# Shaping a nanobody against a PadR-like regulator

How can a binder cover a helical surface where greasy leucines and isoleucines lie among polar threonines, glutamines and asparagines? It must bury the first kind without leaving the second short of hydrogen-bond partners. The target here is a PadR-like family transcriptional regulator, and the binder is a nanobody. All structures and binding effects described are computed, not measured.

Target sequence: MSTDLGTAEGMESRELVHFVTQQTRFALINNILQHPEQLPSMYELEELNPSVSEATVYKHVQKLIDAGIVKEVALDDDQRRQGYPWKFYGLTENGREFLDDHNLLAAEETLQQIYKTISDKPEKMVKYENAPRPEDA

Starting nanobody: QVQLVESGGGLVQAGGSLRLSCAASGSTSSFAFFGWYRQAPGKQRDFLAVILSEGGTNYADSVKGRFTISRDNAKNTAYLQMNSLKVEDTAVYYCAAAKELFSPDFYWGQGTQVTVSS

Modelled complex:
Amino acid sequence: MSTDLGTAEGMESRELVHFVTQQTRFALINNILQHPEQLPSMYELEELNPSVSEATVYKHVQKLIDAGIVKEVALDDDQRRQGYPWKFYGLTENGREFLDDHNLLAAEETLQQIYKTISDKPEKMVKYENAPRPEDA
Amino acid sequence: QVQLVESGGGLVQAGGSLRLSCAASGSTSSFAFFGWYRQAPGKQRDFLAVILSEGGTNYADSVKGRFTISRDNAKNTAYLQMNSLKVEDTAVYYCAAAKELFSPDFYWGQGTQVTVSS
């Protein structure tokens, strides 16, 4: 059910700011922003949050989706490859606009520059980072 | 608790050099990165350079080849060597640091003025 603010959970703007700034959820938003395609897979989100269980990462991603901040995008069946991710997570247009309106995107360029500077990513991380994403995502 | 203090700014003629320092106090733990930024009057704050704890660096295209970032981990201090300065380098220069690569909790300095005269 949508609210006047366009969220699925009926939150006012102040409540939504508090929601997106919860420690794990905000880390996940920043992981999306720093990703070269701004579309990490679940594996990439888990690797970037090693102190948080995989179940907890999944739960918070789902909460962000239910709030309309994050979207799940998937490759069409004929584009899926064995051993590669086919679901990816990005910001919705409304989610990005909300974050921008509340000055929650200020770190975006810095996060991207840091991410580009890291030279010691695991091979599986690099493989998934370079996996094809849907064209219209 | 954690404070970053920039120093080394001032007035310099075009073509000259300055070395900025950013000293971190109030923490004994190392920082995952230091970064340098600048803001000219009426403009947005611009990224200049970043250095990671293991020494990896990246630079904005506008300063590549003229500016060099470095760090001294024992002193919790970062440096920005600025050579071949131009009038358009005039700005307030800011240092930033964080203890973790994925955290948005950046510490910022108060800034130091650099003025390049022709």

Numbering is sequential along each chain and follows no antibody scheme. Each step makes replacements in the running best nanobody and is compared with it.

## 1. What comes of changing phenylalanine 33 to lysine and proline 104 to asparagine?

The modelled interface deteriorates sharply, and no reliable binding arrangement emerges. In CDR1, Phe33 had rested on target Thr110 and Ile114, while Pro104 in CDR3 only grazed target Phe26 and Asn30. Burying a charge against isoleucine may be costly, but neither replacement is tested alone.

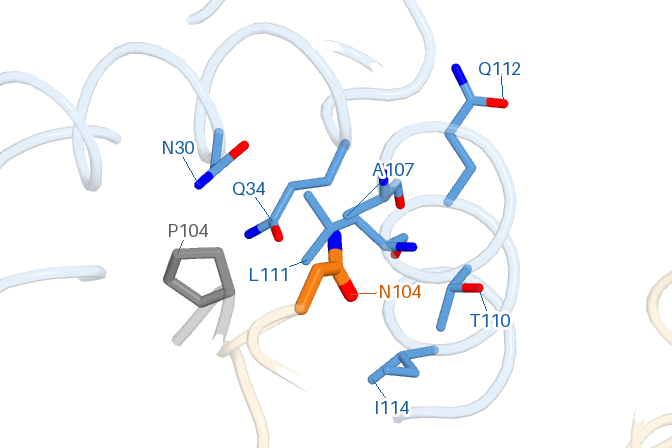
Proline 104 to asparagine, overlaid on the earlier pose near target Asn30, Gln34 and Leu111, with the old side chain gray, the new orange and the target blue. Throughout, dashed lines are the polar contacts of just the one model drawn; some don't hold up in repeat predictions, and the text doesn't count them.

## 2. How does CDR3 take leucine 101 to asparagine, phenylalanine 102 to tyrosine and serine 103 to glycine?

Computed binding goes up, and all three are carried forward. Asn101 keeps the leucine's contacts with target Ile114 and Ile118, and Tyr102 reaches beyond target Leu48 to Tyr115 and Ile118. New backbone hydrogen bonds join residues 101 and 103 to target Gln34, and Pro104 to target Asn30. Glycine may let the loop settle closer, though the credit belongs to the set.

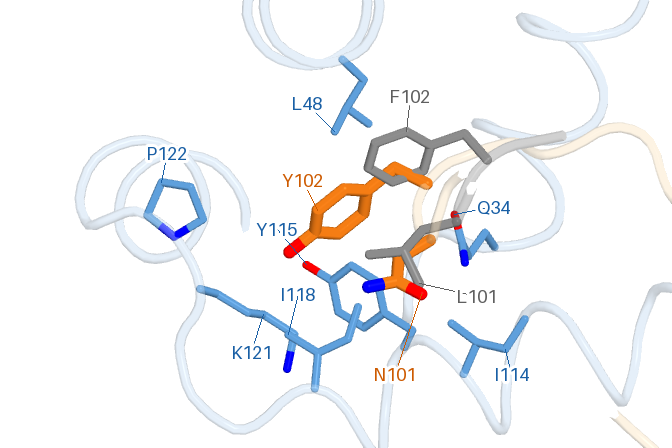
Phenylalanine 102 to tyrosine and leucine 101 to asparagine, with target Gln34, Leu48, Tyr115 and Ile118.

## 3. What does phenylalanine 106 to methionine do?

Computed binding hardly moves, so the running best stands. The CDR3 ring lay against target Ala107, Thr110, Leu111 and Ile114, whereas methionine reaches only Ala107 and Thr110. The ring's additional packing appears dispensable.

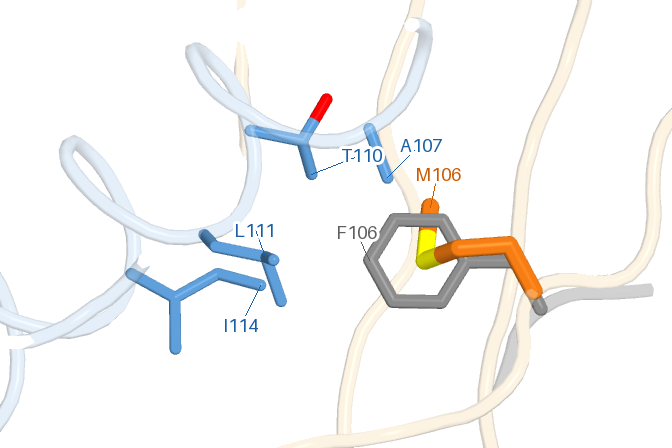
Phenylalanine 106 to methionine, beside target Ala107, Thr110, Leu111 and Ile114.

## 4. What follows from tyrosine 102 to phenylalanine?

The variant scores about level with the running best, and tyrosine stays. Phenylalanine keeps the contacts with target Leu48, Tyr115 and Ile118 and adds Lys121 and Pro122. This suggests that the ring matters more than the hydroxyl, and that the hydroxyl does not explain step 2.

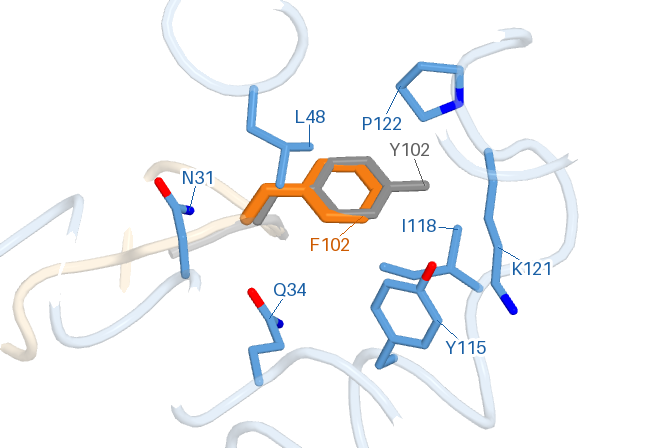
Tyrosine 102 to phenylalanine, among target Leu48, Tyr115, Ile118, Lys121 and Pro122.

## 5. What happens with asparagine 101 to arginine and phenylalanine 106 to proline?

The pair makes a better predicted binder and becomes the running best. Arg101 gives up target Ile114, keeps Ile118 and the backbone bond to Gln34, and forms a salt bridge with target Asp120. Pro106 touches only target Ala107. The charge pairing, a stiffer loop or both could outweigh the lost packing.

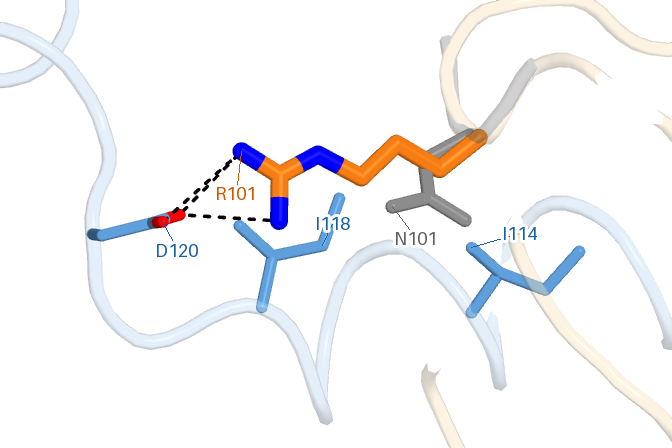
Asparagine 101 to arginine, with target Ile114, Ile118 and Asp120.

## 6. How do threonine 57 to proline, tyrosine 102 to arginine and aspartate 105 to methionine fare?

This design scores far below the running best. Arg102 forms salt bridges with target Glu47 and Asp120 but loses the tyrosine's contacts with target Tyr115 and Met125. Residue 105 trades target Phe26 for Gln23, and residue 57 in CDR2 loses its faint touch on target Thr117.

The whole nanobody shifts, giving up the packing of its Tyr37, Phe47 and Leu52 on target Thr110, Gln113 and Thr117, respectively. The new contacts apparently cannot make up for that disruption.

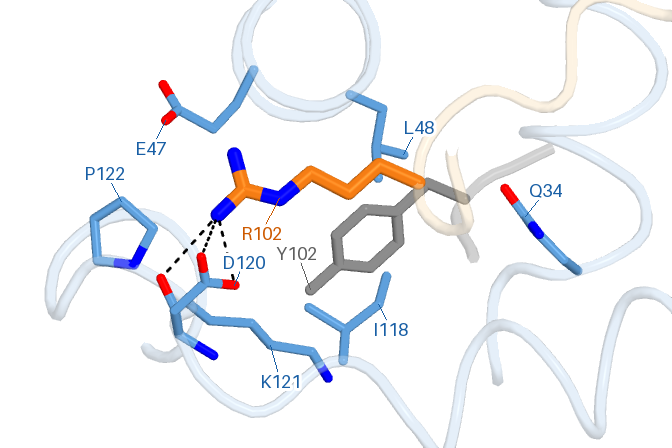
Tyrosine 102 to arginine, with target Glu47, Leu48, Ile118 and Asp120.

## 7. What is the effect of arginine 101 to glycine?

Computed binding falls steeply, leaving no dependable pose. Glycine can neither pair with target Asp120 nor cover Ile118. Leucine and asparagine both supported a complex without the salt bridge, so lost packing or a floppier loop probably contributes too.

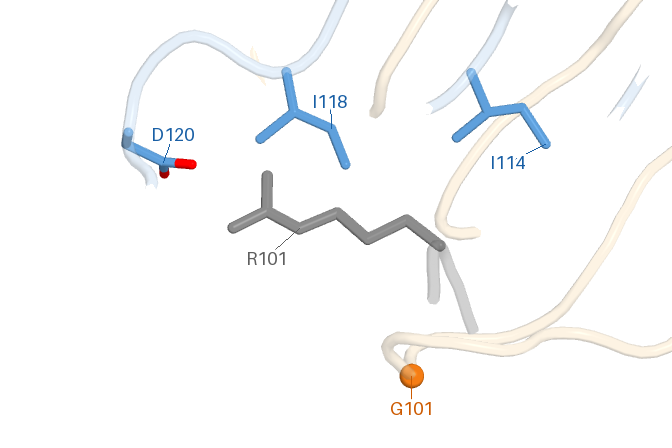
Arginine 101 to glycine, overlaid on the earlier pose by target Ile114, Ile118 and Asp120.

## 8. Where do glycine 103 to glutamate and aspartate 105 to lysine lead?

They are expected to hurt badly, and the complex cannot be modelled with confidence. The backbone of Gly103 had bonded to target Gln34, and Asp105 had leaned on target Phe26. Glutamate may crowd that close approach, or the charge reversal at 105 may unsettle the loop.

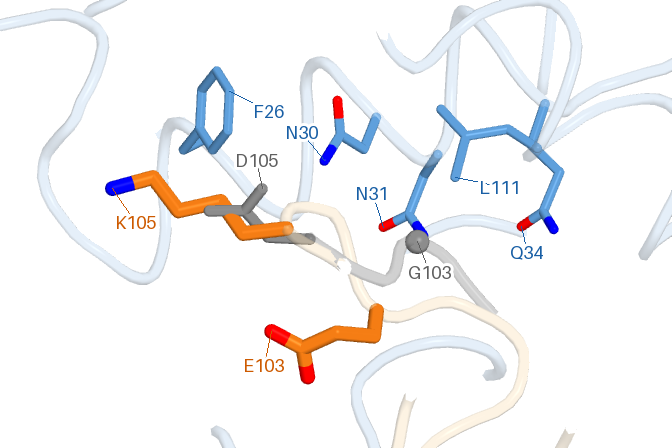
Glycine 103 to glutamate and aspartate 105 to lysine, overlaid on the earlier pose near target Phe26, Asn30 and Gln34.

## 9. What about phenylalanine 33 to leucine?

The result is a poorer predicted binder and is set aside. Leucine still meets target Ile114 but no longer Thr110, and framework Phe47 loses contact with target Glu109. Being hydrophobic seems insufficient here: the broad ring probably helps by spanning residues a helical turn apart.

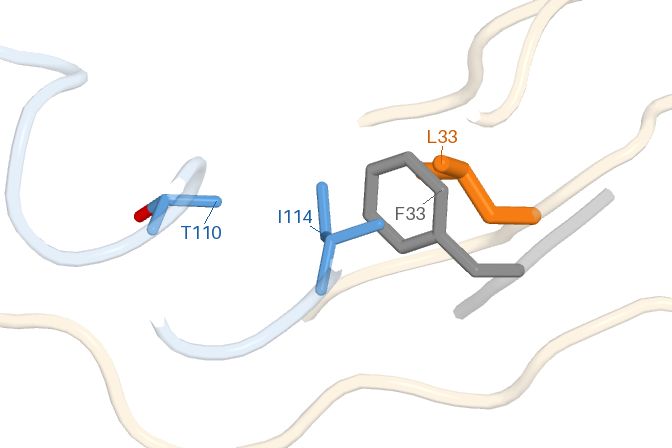
Phenylalanine 33 to leucine, facing target Thr110 and Ile114.

## 10. How does the interface respond to valine 50 to asparagine?

The modelled interface improves, and Asn50 joins the running best. In CDR2, valine simply rested against target Thr117. Asparagine hydrogen-bonds to that residue and to the backbone of target Gln113, so its amide probably suits this polar spot better.

Elsewhere, Gly103 gains a backbone bond to target Asn30 and Pro106 reaches target Thr110. Framework Tyr37 and Phe47 lose packing on target Thr110 and Glu109, respectively.

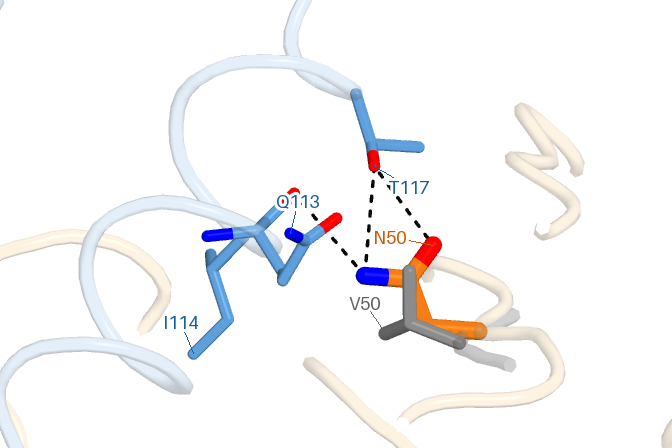
Valine 50 to asparagine, with target Gln113, Ile114 and Thr117.

## 11. What do glycine 55 to serine, glycine 56 to serine and alanine 98 to glycine bring?

Computed binding goes down a long way. None of these positions held the target steadily, although Gly56 brushed target Thr117. Yet the nanobody's Asn50 swaps its bonds to target Thr117 and the Gln113 backbone for others to Thr110 and Gln113, and framework Phe47 leaves Gln113. The harm looks indirect, perhaps through the shape of CDR2 or CDR3.

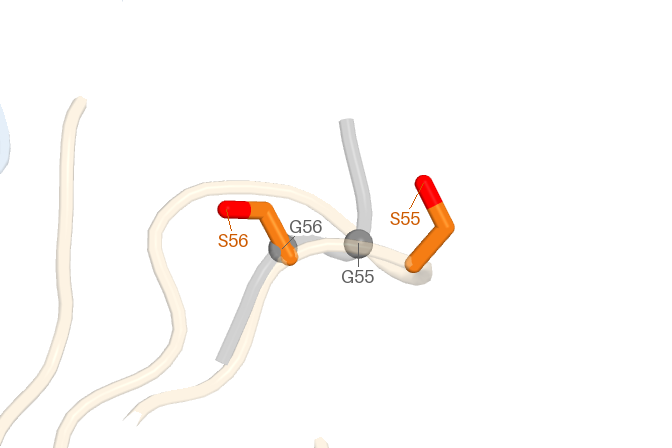
Glycines 55 and 56 to serine, with the old binder overlaid on the new pose and no target residue near enough to draw.

## 12. How do aspartate 105 to methionine and proline 106 to glycine turn out?

The variant is a much poorer predicted binder, with no trustworthy placement. Asp105 had touched target Phe26, and Pro106 target Ala107 and Thr110. Phenylalanine, methionine and proline are all accommodated at 106, so glycine may be too small or flexible. However, Met105 also features in step 6 and could be responsible.

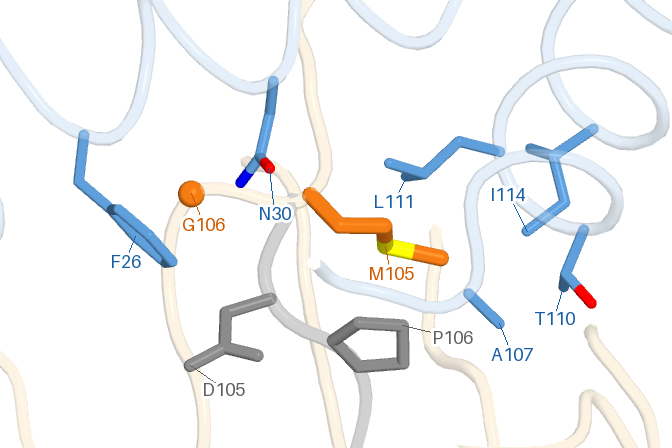
Aspartate 105 to methionine and proline 106 to glycine, near target Phe26, Ala107 and Thr110.

## 13. What results from phenylalanine 33 to aspartate, asparagine 50 to leucine and glycine 103 to isoleucine?

The modelled interface deteriorates severely, and the pose becomes uncertain. Aspartate puts a charge where the ring covered target Thr110 and Ile114. Leucine cannot reproduce the amide's bonds to target Gln113 and Thr117, and isoleucine adds bulk where the loop bonded to target Asn30 and Gln34. Any of these could contribute.

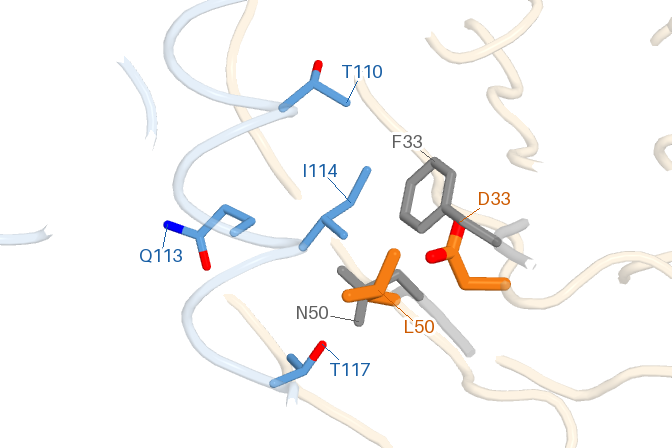
Asparagine 50 to leucine and phenylalanine 33 to aspartate, with target Thr110, Gln113, Ile114 and Thr117.

## 14. What happens on changing phenylalanine 33 to threonine and leucine 52 to lysine?

The pair scores well below the running best and yields no convincing complex. Phe33 had covered target Thr110 and Ile114, and Leu52 in CDR2 target Thr117 and Ile118. A small polar side chain and a charged one plausibly cover these isoleucines poorly, though their effects cannot be separated.

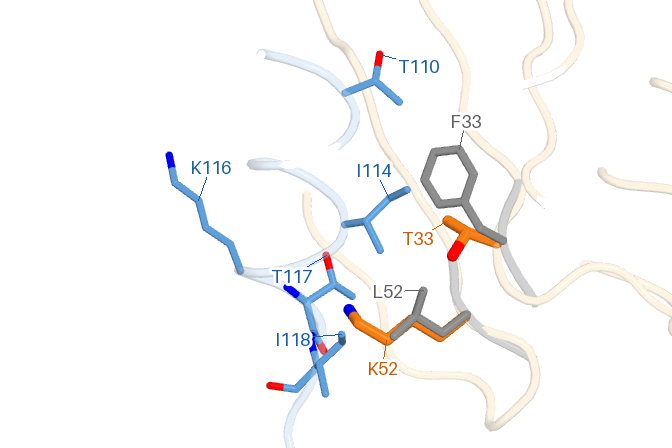
Leucine 52 to lysine and phenylalanine 33 to threonine, overlaid on the earlier pose along target Thr110, Ile114, Thr117 and Ile118.

## 15. What does alanine 98 to glycine do alone?

It is expected to hurt greatly, with no well-defined pose remaining. Ala98 has no lasting contact with the target, so contacts do not explain this. Its methyl group may brace the base of CDR3, and its loss could also account for step 11.

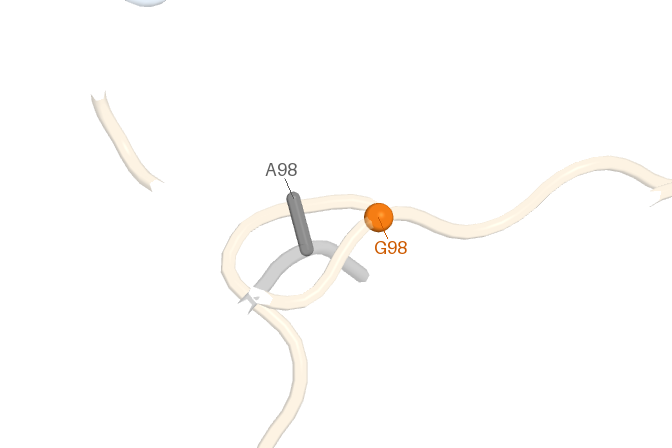
Alanine 98 to glycine, with no target residue close enough to show.

## The resulting nanobody

The best design overall comes from step 10 and carries Asn50, Arg101, Tyr102, Gly103 and Pro106. It is a far better predicted binder than the start, with a confidently modelled interface.

Final sequence: QVQLVESGGGLVQAGGSLRLSCAASGSTSSFAFFGWYRQAPGKQRDFLANILSEGGTNYADSVKGRFTISRDNAKNTAYLQMNSLKVEDTAVYYCAAAKERYGPDPYWGQGTQVTVSS

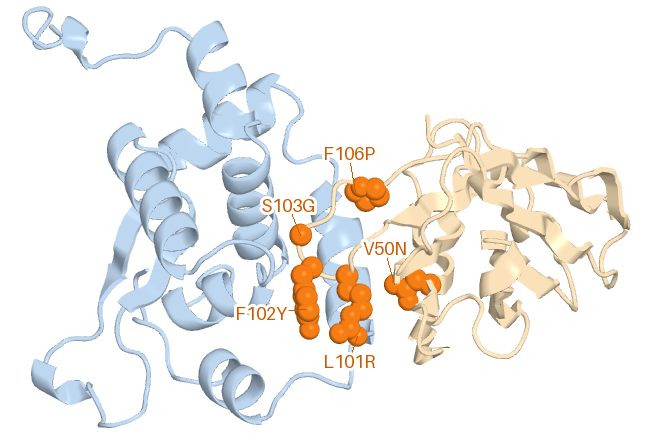
The final complex, with the target pale blue, the nanobody pale orange and side chains that differ from the start as orange spheres.

## What this target wants

Along the target stretch from Thr110 to Ile118, the predictions favor a broad ring at nanobody position 33, a hydrophobic residue at 52 and a hydrogen-bonding amide at 50. The nanobody's Tyr37, Phe47 and Asn58 also contact this stretch, though they are never varied.

In CDR3, they favor arginine at 101, facing target Asp120, and either aromatic tested at 102, against target Leu48, Tyr115 and Ile118. Gly103 and Pro104 offer backbone bonds to the target's Asn30 and Gln34 patch. Position 106 tolerates several nonpolar shapes, with proline favored alongside Arg101.

Taken singly, a smaller side chain at 33 and glycine at 98 or 101 are predicted to hurt. Combined replacements also caution, less firmly, against charge at 33, 52 or 102, bulk at 103, replacing Asp105 and glycine at 106.